Side-chain recognition between a nanobody and an archaeal protein

The target, an archaeal Rho termination factor-like N-terminal domain-containing protein, or possibly one domain of it: MEPTLSDLTVDKLKAMANERGLSGYSKMKKSEIVTLLESPPQSEPEIEKPIPPPPIDLPPPRPPIIAPEVDEDQPPMPIPPPPNLTFLRENKVPEEPEIENIWPWAQQEMWPGRKVAQMVKSAMEAARSKNIAQATVILDEVGPHLGDRTKLVYPIGALLQRIGRVQAVDRLLDVASETYPEDSNVSNARSKLRP

The starting binder, a nanobody (VHH) of 122 residues: DVQLVESGGGSVQAGGSLRLSCAASGRTYEILSMAWFRQAPGKEREFVVAIYLFIGSTSYADSVKGRFTISVDNAKDTVYLQMNSLKPEDTAVYYCAAESFDDRSGEPYQYWGLGTQVTVSS

A model of the two together, with the target as the first chain:
């Protein structure tokens, strides 16, 4: 029994569109995506300029290589236990914005990436110049606005470490690992900050 | 989205030098790190070097340490790879890659260039 396209989730429909090489569907409503997929597969080349094909046979990219490629003789850490989300699968997971706060700061509205990037960079420059007070002020200003960006765990942890908040680094890594046990950004940050 | 365009590849004799460029455009403020990878014919793609823009640290593959130097021009959103003392083993297509901090996937690099050929002859 083949399902109709209307029976599929939006995520599945977007995956099907991506598999066909279509683009522009990320802003479409479900019904528009269904219509797109039901159209004859006639390339509409003008709308999407031919995107160069990705490089041939790319293997999965290597993990980020920001710290010295770890030659600390640490055994690989075990995979953290899975989150207990499986026990609550049927229950409506609260959609509440109660993000699992992994940061030392209570979270407020997530700021735009451009502002966060500028401030984190400025804090690191201050820390490198041994201006710990300035680094702390900048970090305390941006810290409540990081959101669930786990890729920031490493730079924020590095900042905390440089300004001497070592216990905050340990707590950040522990909470982030518990909250996002499958997130490679978190495991990479732990490897680099606590080799 | 971010687009990466490599340039500067070419042919050179062993012992020579080349400088590759990778120009980033689009939402470049979200880039955490940039890297160079290379792939020789019939071989797997391998890591060459990375620079983490927020921290300023760099990491080099052992095979290129002391010969290759990565640098960045933040005003132009461009990363450079200075390759000195080139060897025939360095012959490959060199790819630029970028990691976005605004991406929530577990993938380390979300953006890739099309590559630039480097050929080092005997």
């Amino acid at each position: 029994m083949e399902p109709t396209l209307s029976d599929l989730t939006v995520d599945k429909l977007k995956a099907m569109a991506n598999e066909r090489g279509l683009s522009g569907y990320s802003k479409m409503k479900k019904s528009e995506i269904v219509t797109l997929l039901e159209s004859p597969p006639q390339s509409e080349p003008e709308i999407e300029k031919p995107i160069p094909p990705p490089p041939i046979d790319l293997p999965p990219p290597r993990p980020p290589i920001i710290a010295p490629e770890v030659d600390e003789d640490q055994p690989p850490m075990p995979i953290p236990p899975p989150p207990n989300l499986t026990f609550l699968r049927e229950n409506k997971v609260p959609e509440e914005p109660e993000i699992e706060n992994i940061w030392p700061w209570a979270q407020q509205e997530m700021w735009p990436g451009r502002k966060v990037a500028q401030m984190v960079k400025s804090a690191m420059e201050a820390a490198r110049s041994k201006n710990i007070a300035q680094a702390t002020v900048i970090l305390d200003e941006v810290g409540p606005h990081l959101g669930d960006r786990t890729k920031l765990v490493y730079p924020i942890g590095a900042l905390l470490q440089r300004i001497g908040r070592v216990q905050a680094v340990d707590r950040l890594l522990d909470v982030a690992s518990e909250t996002y046990p499958e997130d490679s950004n978190v495991s990479n940050a732990r490897s680099k900050l606590r080799p | 989205d971010v687009q990466l365009v490599e340039s500067g590849g070419g042919s050179v004799q062993a012992g020579g030098s080349l400088r590759l460029s990778c120009a980033a455009s689009g939402r470049t403020y979200e880039i955490l790190s940039m890297a160079w990878f290379r792939q020789a014919p019939g071989k797997e793609r391998e890591f060459v070097v990375a620079i983490y823009l927020f921290i300023g640290s760099t990491s080099y593959a052992d095979s290129v340490k002391g010969r290759f130097t990565i640098s960045v021009d933040n005003a132009k959103d461009t990363v450079y790879l200075q390759m000195n003392s080139l060897k025939p083993e360095d012959t490959a297509v060199y790819y630029c890659a970028a990691e976005s901090f605004d991406d929530r996937s577990g993938e380390p690099y979300q953006y890739w260039g099309l590559g630039t050929q480097v050929t080092v002859s005997s």

Every structure and outcome described here is a computed prediction, not an experimental measurement. Residues are numbered sequentially along each chain, without an antibody numbering scheme.

The site is largely helical. One target helix presents Gly113, Arg114, Ala117, Val120, Lys121, Met124 and Arg128, and another presents Lys151, Leu152, Tyr154 and Pro155. Around this mixture of nonpolar and basic groups lie Asp148 and Arg149, a polar stretch from Glu182 to Asn185, and a proline-rich loop. The nanobody engages the site with all three binding loops, CDR1 to CDR3, and part of its framework. Each variant is made from, and compared with, the running best, initially the starting binder.

(1) For binding to the target, D102N is predicted to be inconsequential. Asp102 in CDR3 forms a salt bridge with target Arg149, and asparagine replaces it with a hydrogen bond. A neutral polar partner appears to serve this arginine about as well as a charged one. The starting binder remains the running best.

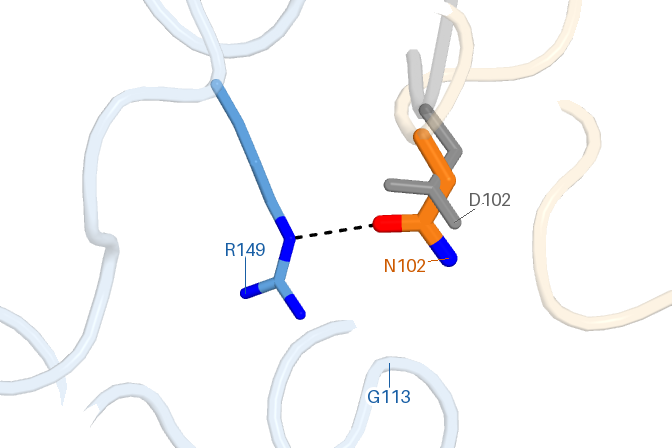
D102N beside target Gly113 and Arg149, with the old side chain gray, the new one orange and target residues blue. The close-ups each come from a single predicted structure, whose polar contacts are dashed; the text counts only contacts that most of the models share.

(2) With S59L, the binder is expected to rank alongside the running best. Neither serine nor leucine at this CDR2 position holds a lasting contact with the target, which may explain the indifference. The pose shifts and binder Tyr52 meets target Lys192, without evident benefit. The mutation is not kept.

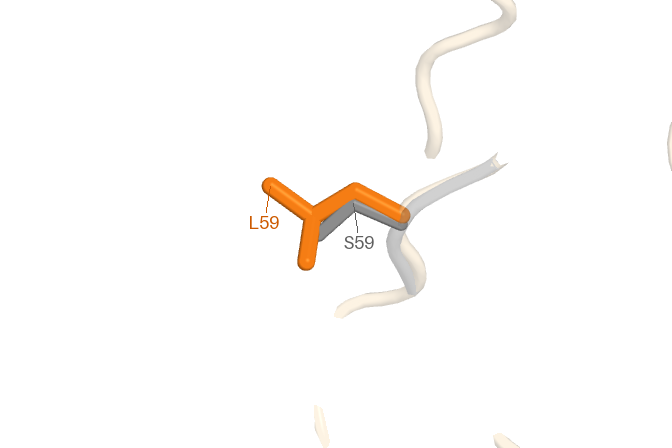
S59L, with the old binder laid onto the new pose and no target residue near enough to draw.

(3) Calculations indicate that Y29Q+G106S favors complex formation. In CDR1, Tyr29 lies against target Gly113 and Arg114, whereas Gln29 retains only Arg114; neighboring binder Glu30 now meets Gly113 and hydrogen-bonds to the Arg114 backbone. In CDR3, Ser106 continues the backbone hydrogen bonding to target Ser184 and adds contact with Asp183. Binder Tyr52 also reaches target Lys192, while binder Glu99 loses its salt bridge to target Lys151. Either mutation could supply the gain, and both enter the running best.

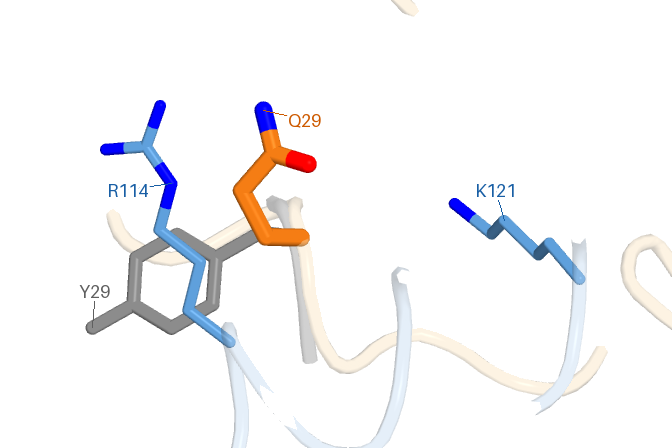
Y29Q near target Arg114 and Lys121, with the old binder laid onto the new pose.

(4) The model suggests that L32D leaves affinity higher than before. Leu32 in CDR1 rests against target Lys151 and Pro155, which aspartate only grazes. In the shifted pose, binder Ile55 gains contact with target Met124, although binder Arg104 approaches the like-charged target Arg149 and binder Asp103 loses a backbone hydrogen bond to Lys151. The benefit may come from the new packing, or from a negative charge near a basic surface. Asp32 is carried forward.

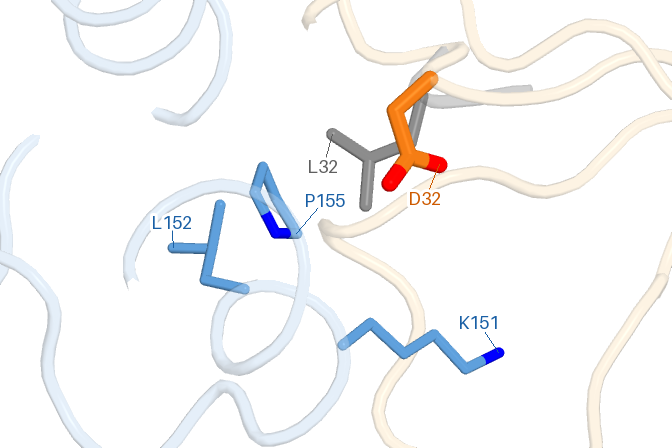
L32D beside target Lys151, Leu152 and Pro155.

(5) For binding, D102E+Y109I is predicted to be very harmful. Both mutations lie in CDR3. Glu102 preserves the salt bridge to target Arg149 and adds packing and a hydrogen bond at the Gly113 backbone, while position 109 has no stable target contact before or after. These contacts do not explain the loss, and neither mutation can be singled out. Both are discarded.

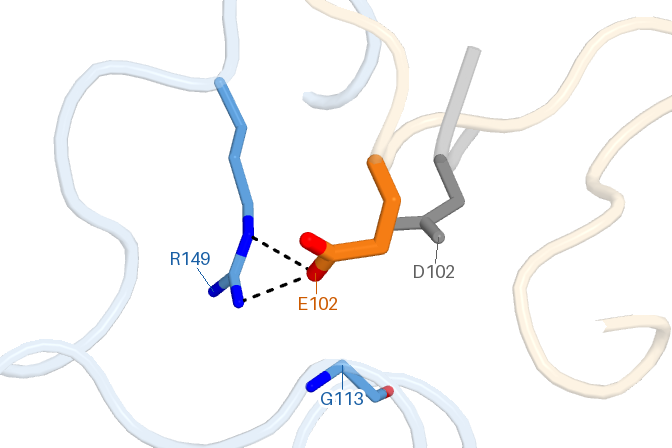
D102E beside target Gly113 and Arg149.

(6) With I55F, the binder is expected to rank far below the running best. Ile55 in CDR2 nestles among target Met124, Tyr154, Pro155 and Ala158, with a backbone hydrogen bond to Arg128. Phenylalanine retains only Pro155, and the nanobody adopts a different pose. The ring is probably too bulky for this recess, and Ile55 stays.

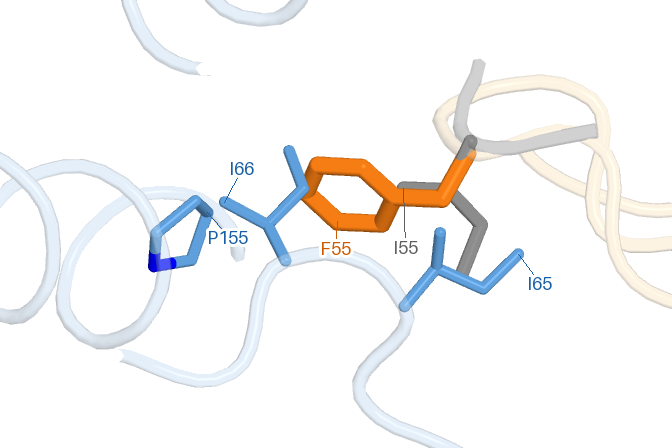
I55F with target Ile65, Ile66 and Pro155, the old binder laid onto the new pose.

(7) Calculations indicate that F54L favors complex formation. Leucine at this CDR2 position touches the same target residues as phenylalanine: Ala117, Val120, Lys121 and Pro155. Binder Glu107 loses a backbone hydrogen bond to target Lys151. The contacts alone do not account for the gain, though a smaller, more flexible nonpolar group may settle more easily between the helices. Leu54 joins the running best.

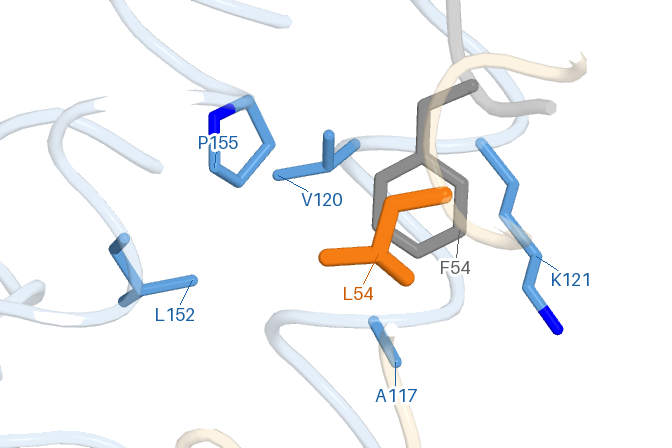
F54L among target Ala117, Val120, Lys121, Leu152 and Pro155.

(8) The model suggests that S59A leaves affinity about where it was. Binder Ser59 only brushes target Ile51, Pro52 and Pro53, and alanine makes no persistent contact, so removing the hydroxyl seems to cost little. The salt bridge from binder Glu99 to target Lys151, present again in the running best, disappears without apparent penalty. Ser59 is retained.

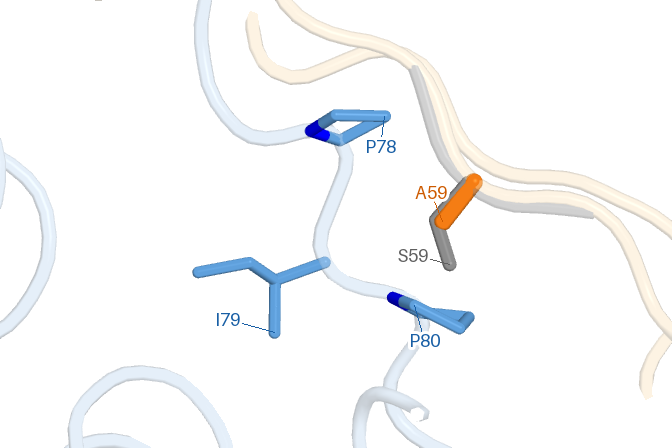
S59A with target Pro78, Ile79 and Pro80, the old binder laid onto the new pose.

(9) L54I is predicted to be very harmful to binding. Isoleucine still meets target Ala117, Val120 and Lys121 but loses Pro155, and binder Glu99 loses its salt bridge. Since the two side chains are isomers, shape is the likely cause: branching next to the backbone may prevent isoleucine from spanning both helices. Leu54 stays.

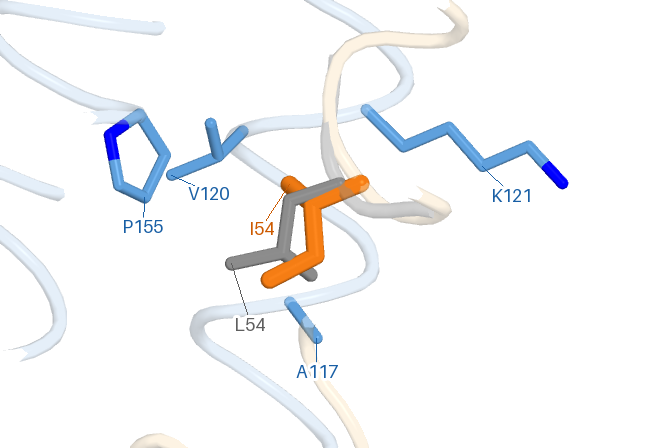
L54I with target Ala117, Val120, Lys121 and Pro155, the old binder laid onto the new pose.

(10) With I55L+D103Y, the binder is expected to fall far below the running best. No reliable pose emerges, so the new contacts are unknown. The pair reshapes the CDR2 side chain that fits against target Met124 and Tyr154, and removes the CDR3 charge that pairs with target Lys151. Either change could be responsible, and neither is kept.

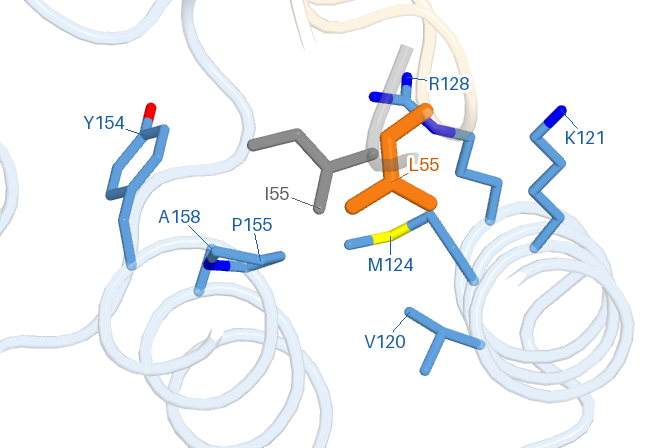
I55L laid onto the earlier design's pose, near target Met124, Arg128, Tyr154, Pro155 and Ala158.

(11) Calculations indicate that S106G disfavors complex formation. This reversion isolates one mutation from variant 3. Glycine keeps the main-chain hydrogen bond with target Ser184 but gives up contact with Asp183. At target Lys151, binder Glu107 regains a backbone hydrogen bond and binder Glu99 loses its salt bridge. Serine thus seems to contribute in its own right, perhaps through the added contact or by restraining CDR3, and it is retained.

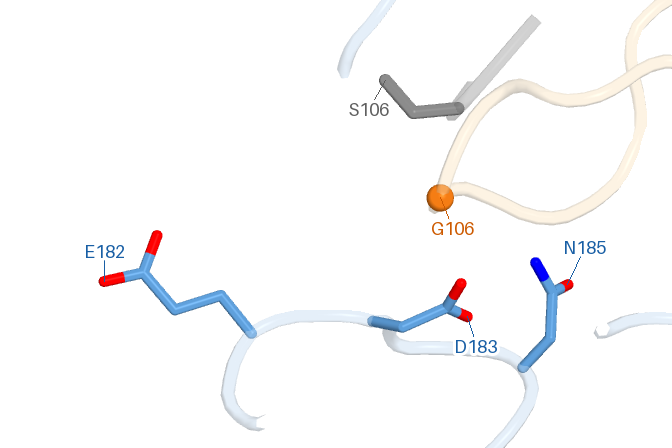
S106G beside target Glu182, Asp183 and Asn185.

(12) The model suggests that L54E leaves affinity far lower than before. The variant cannot be placed on the target with confidence. Leucine covers a largely nonpolar patch around target Ala117, Val120 and Pro155, where stripping water from a carboxylate would probably cost more than nearby Lys121 could repay. The running best is unchanged.

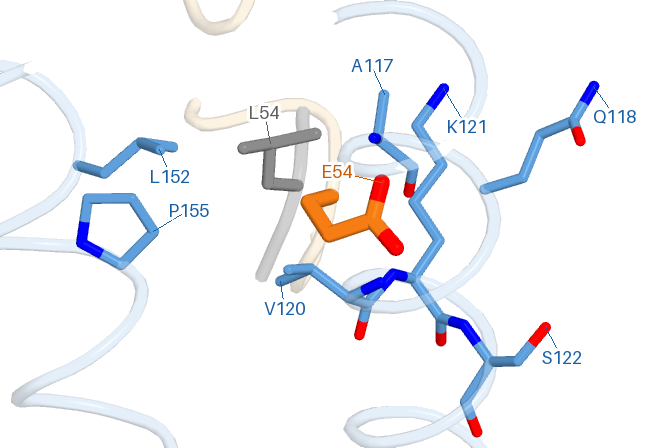
L54E laid onto the earlier design's pose, near target Ala117, Val120, Lys121 and Pro155.

(13) For binding to the target, E99S is predicted to be beneficial. Glu99 in CDR3 lies against target Lys151 and forms a salt bridge with it; serine offers a hydrogen bond instead. Binder Asp103 also loses its salt bridge to that lysine, but the backbone of binder Ser100 gains a hydrogen bond to it, and binder Ser57 gains one to target Tyr154. A smaller residue may let the lysine settle among neutral acceptors. Ser99 is carried forward.

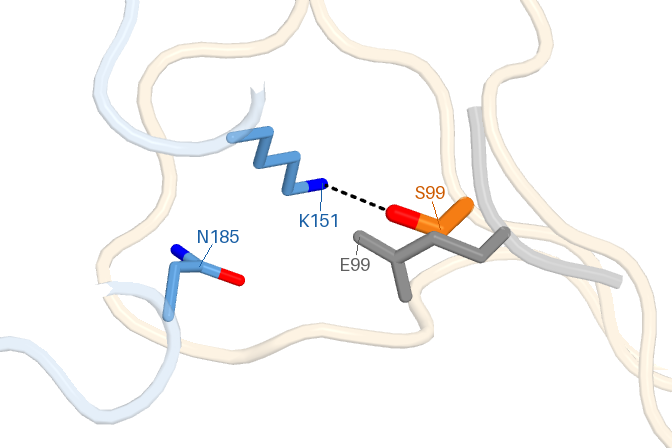
E99S beside target Lys151 and Asn185.

(14) With L54Q, the binder is expected to rank far below the running best. Glutamine keeps target Ala117 and Lys121 but loses Pro155. Binder Phe101 parts from target Val116 and Arg149, and binder Glu30 loses its hydrogen bond to target Arg114. New polar interactions from binder Tyr52, Asp102 and Asp103 evidently do not compensate. Even an uncharged polar group seems ill suited to this patch, and Leu54 stays.

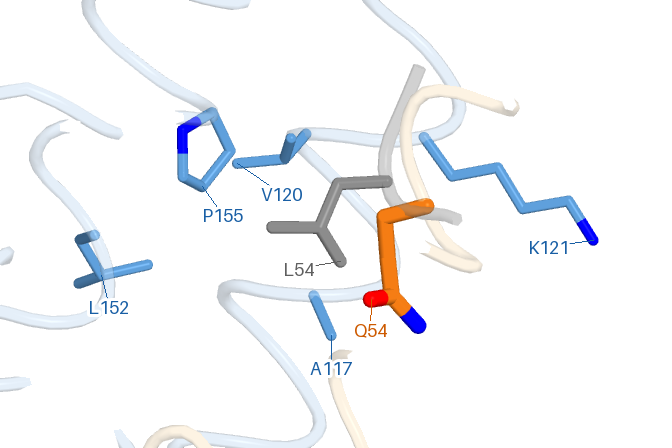
L54Q among target Ala117, Val120, Lys121, Leu152 and Pro155.

(15) Calculations indicate that F101H strongly disfavors complex formation. Phe101 in CDR3 lies against target Gly113, Val116, Ala117, Arg149, Lys151 and Leu152. Histidine adds a hydrogen bond to the Gly113 backbone but loses Val116, Arg149 and Lys151, while binder Gln29 and Glu30 lose contacts at target Gly113 and Arg114. The smaller, more polar ring probably fills the space poorly and unsettles CDR1. Phe101 is retained.

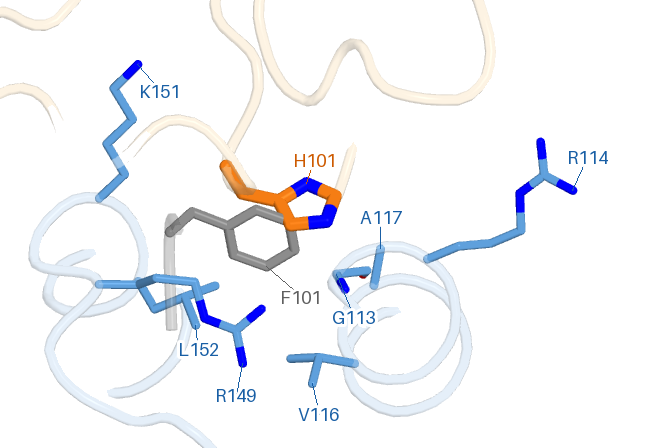
F101H among target Gly113, Val116, Ala117, Arg149, Lys151 and Leu152.

(16) The model suggests that S99W leaves affinity far lower than before. Tryptophan presses against target Lys151, which loses its hydrogen bonds with binder residues 99, 100 and 110. Binder Glu30 also loses its bond to the target Arg114 backbone. Together with variant 13, this suggests that bulk here crowds the polar surroundings of the lysine. Ser99 stays.

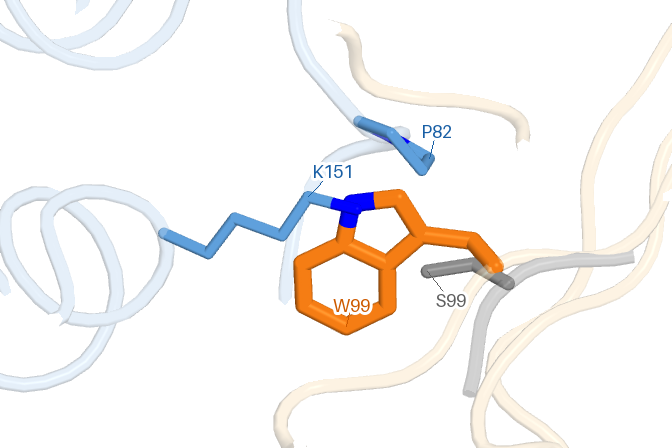
S99W with target Pro82 and Lys151, the old binder laid onto the new pose.

(17) For binding, E107K is predicted to be inconsequential. Glutamate and lysine at this CDR3 position both merely skim target Lys151, Ser184 and Asn185. Tolerance of a charge reversal suggests that the side chain faces mostly solvent. The mutation is not adopted.

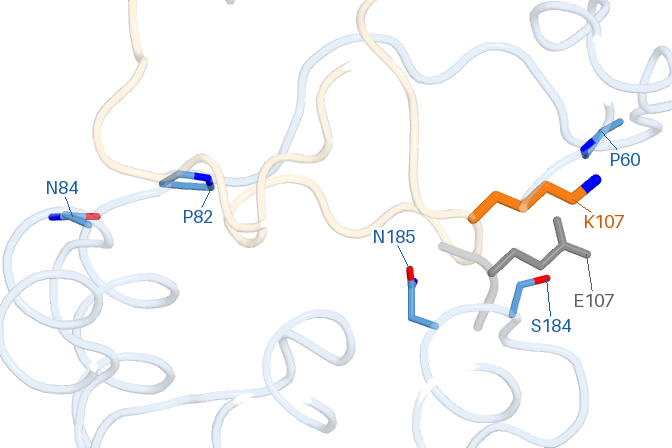
E107K with target Pro60, Pro82, Asn84, Ser184 and Asn185.

(18) With Y109H, the binder is expected to rank far below the running best. Tyr109 in CDR3 has no lasting target contact, and the variant yields no dependable pose, so contacts offer no explanation. Tyrosine may support the conformation of the loop, which would also fit variant 5. Tyr109 is retained.

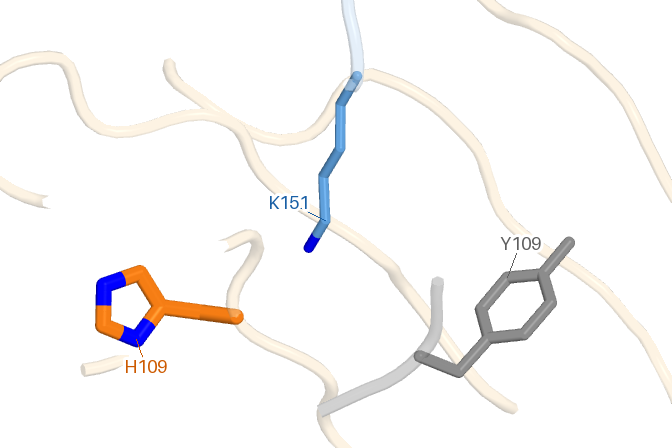
Y109H laid onto the earlier design's pose, with target Lys151.

The best design overall is variant 13, which carries Y29Q+L32D+F54L+E99S+G106S. It is predicted to bind far better than the starting nanobody, and its interface is modelled with confidence.

Its sequence: DVQLVESGGGSVQAGGSLRLSCAASGRTQEIDSMAWFRQAPGKEREFVVAIYLLIGSTSYADSVKGRFTISVDNAKDTVYLQMNSLKPEDTAVYYCAASSFDDRSSEPYQYWGLGTQVTVSS

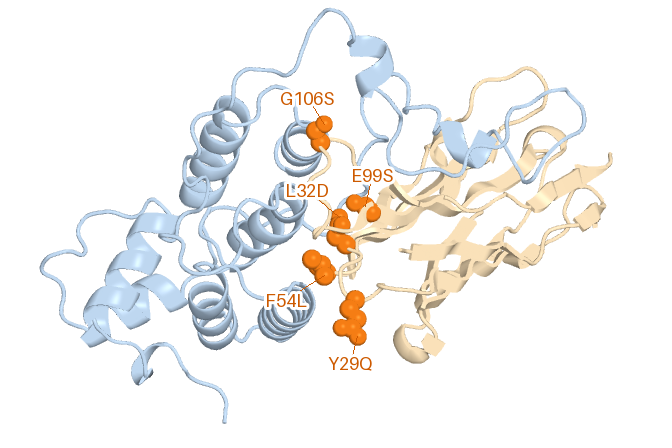
The final complex, with the target pale blue, the binder pale orange and side chains that differ from the start as orange spheres.

The predictions favor a closely fitted nonpolar core at binder positions 54, 55 and 101. Leucine at 54 spans target Ala117 and Pro155; phenylalanine does less well, and isoleucine, glutamine and glutamate fall far short of leucine. Isoleucine suits position 55, against target Met124 and Tyr154, and phenylalanine suits 101, between the helices.

Around this core, the predictions favor small polar residues: serine at 99 to hydrogen-bond with target Lys151, and serine at 106 against target Asp183. Aspartate is preferred to leucine at 32, and either aspartate or asparagine at 102 serves target Arg149. Binder Gln29 and Glu30 engage target Arg114, although their separate contributions are untested. Positions 59 and 107 tolerate the mutations tried. The changes predicted to be best avoided are polarity or early branching at 54, aromatic bulk at 55 or 99, histidine at 101, glycine at 106, and replacement of Tyr109, which appears to matter even without a steady hold on the target.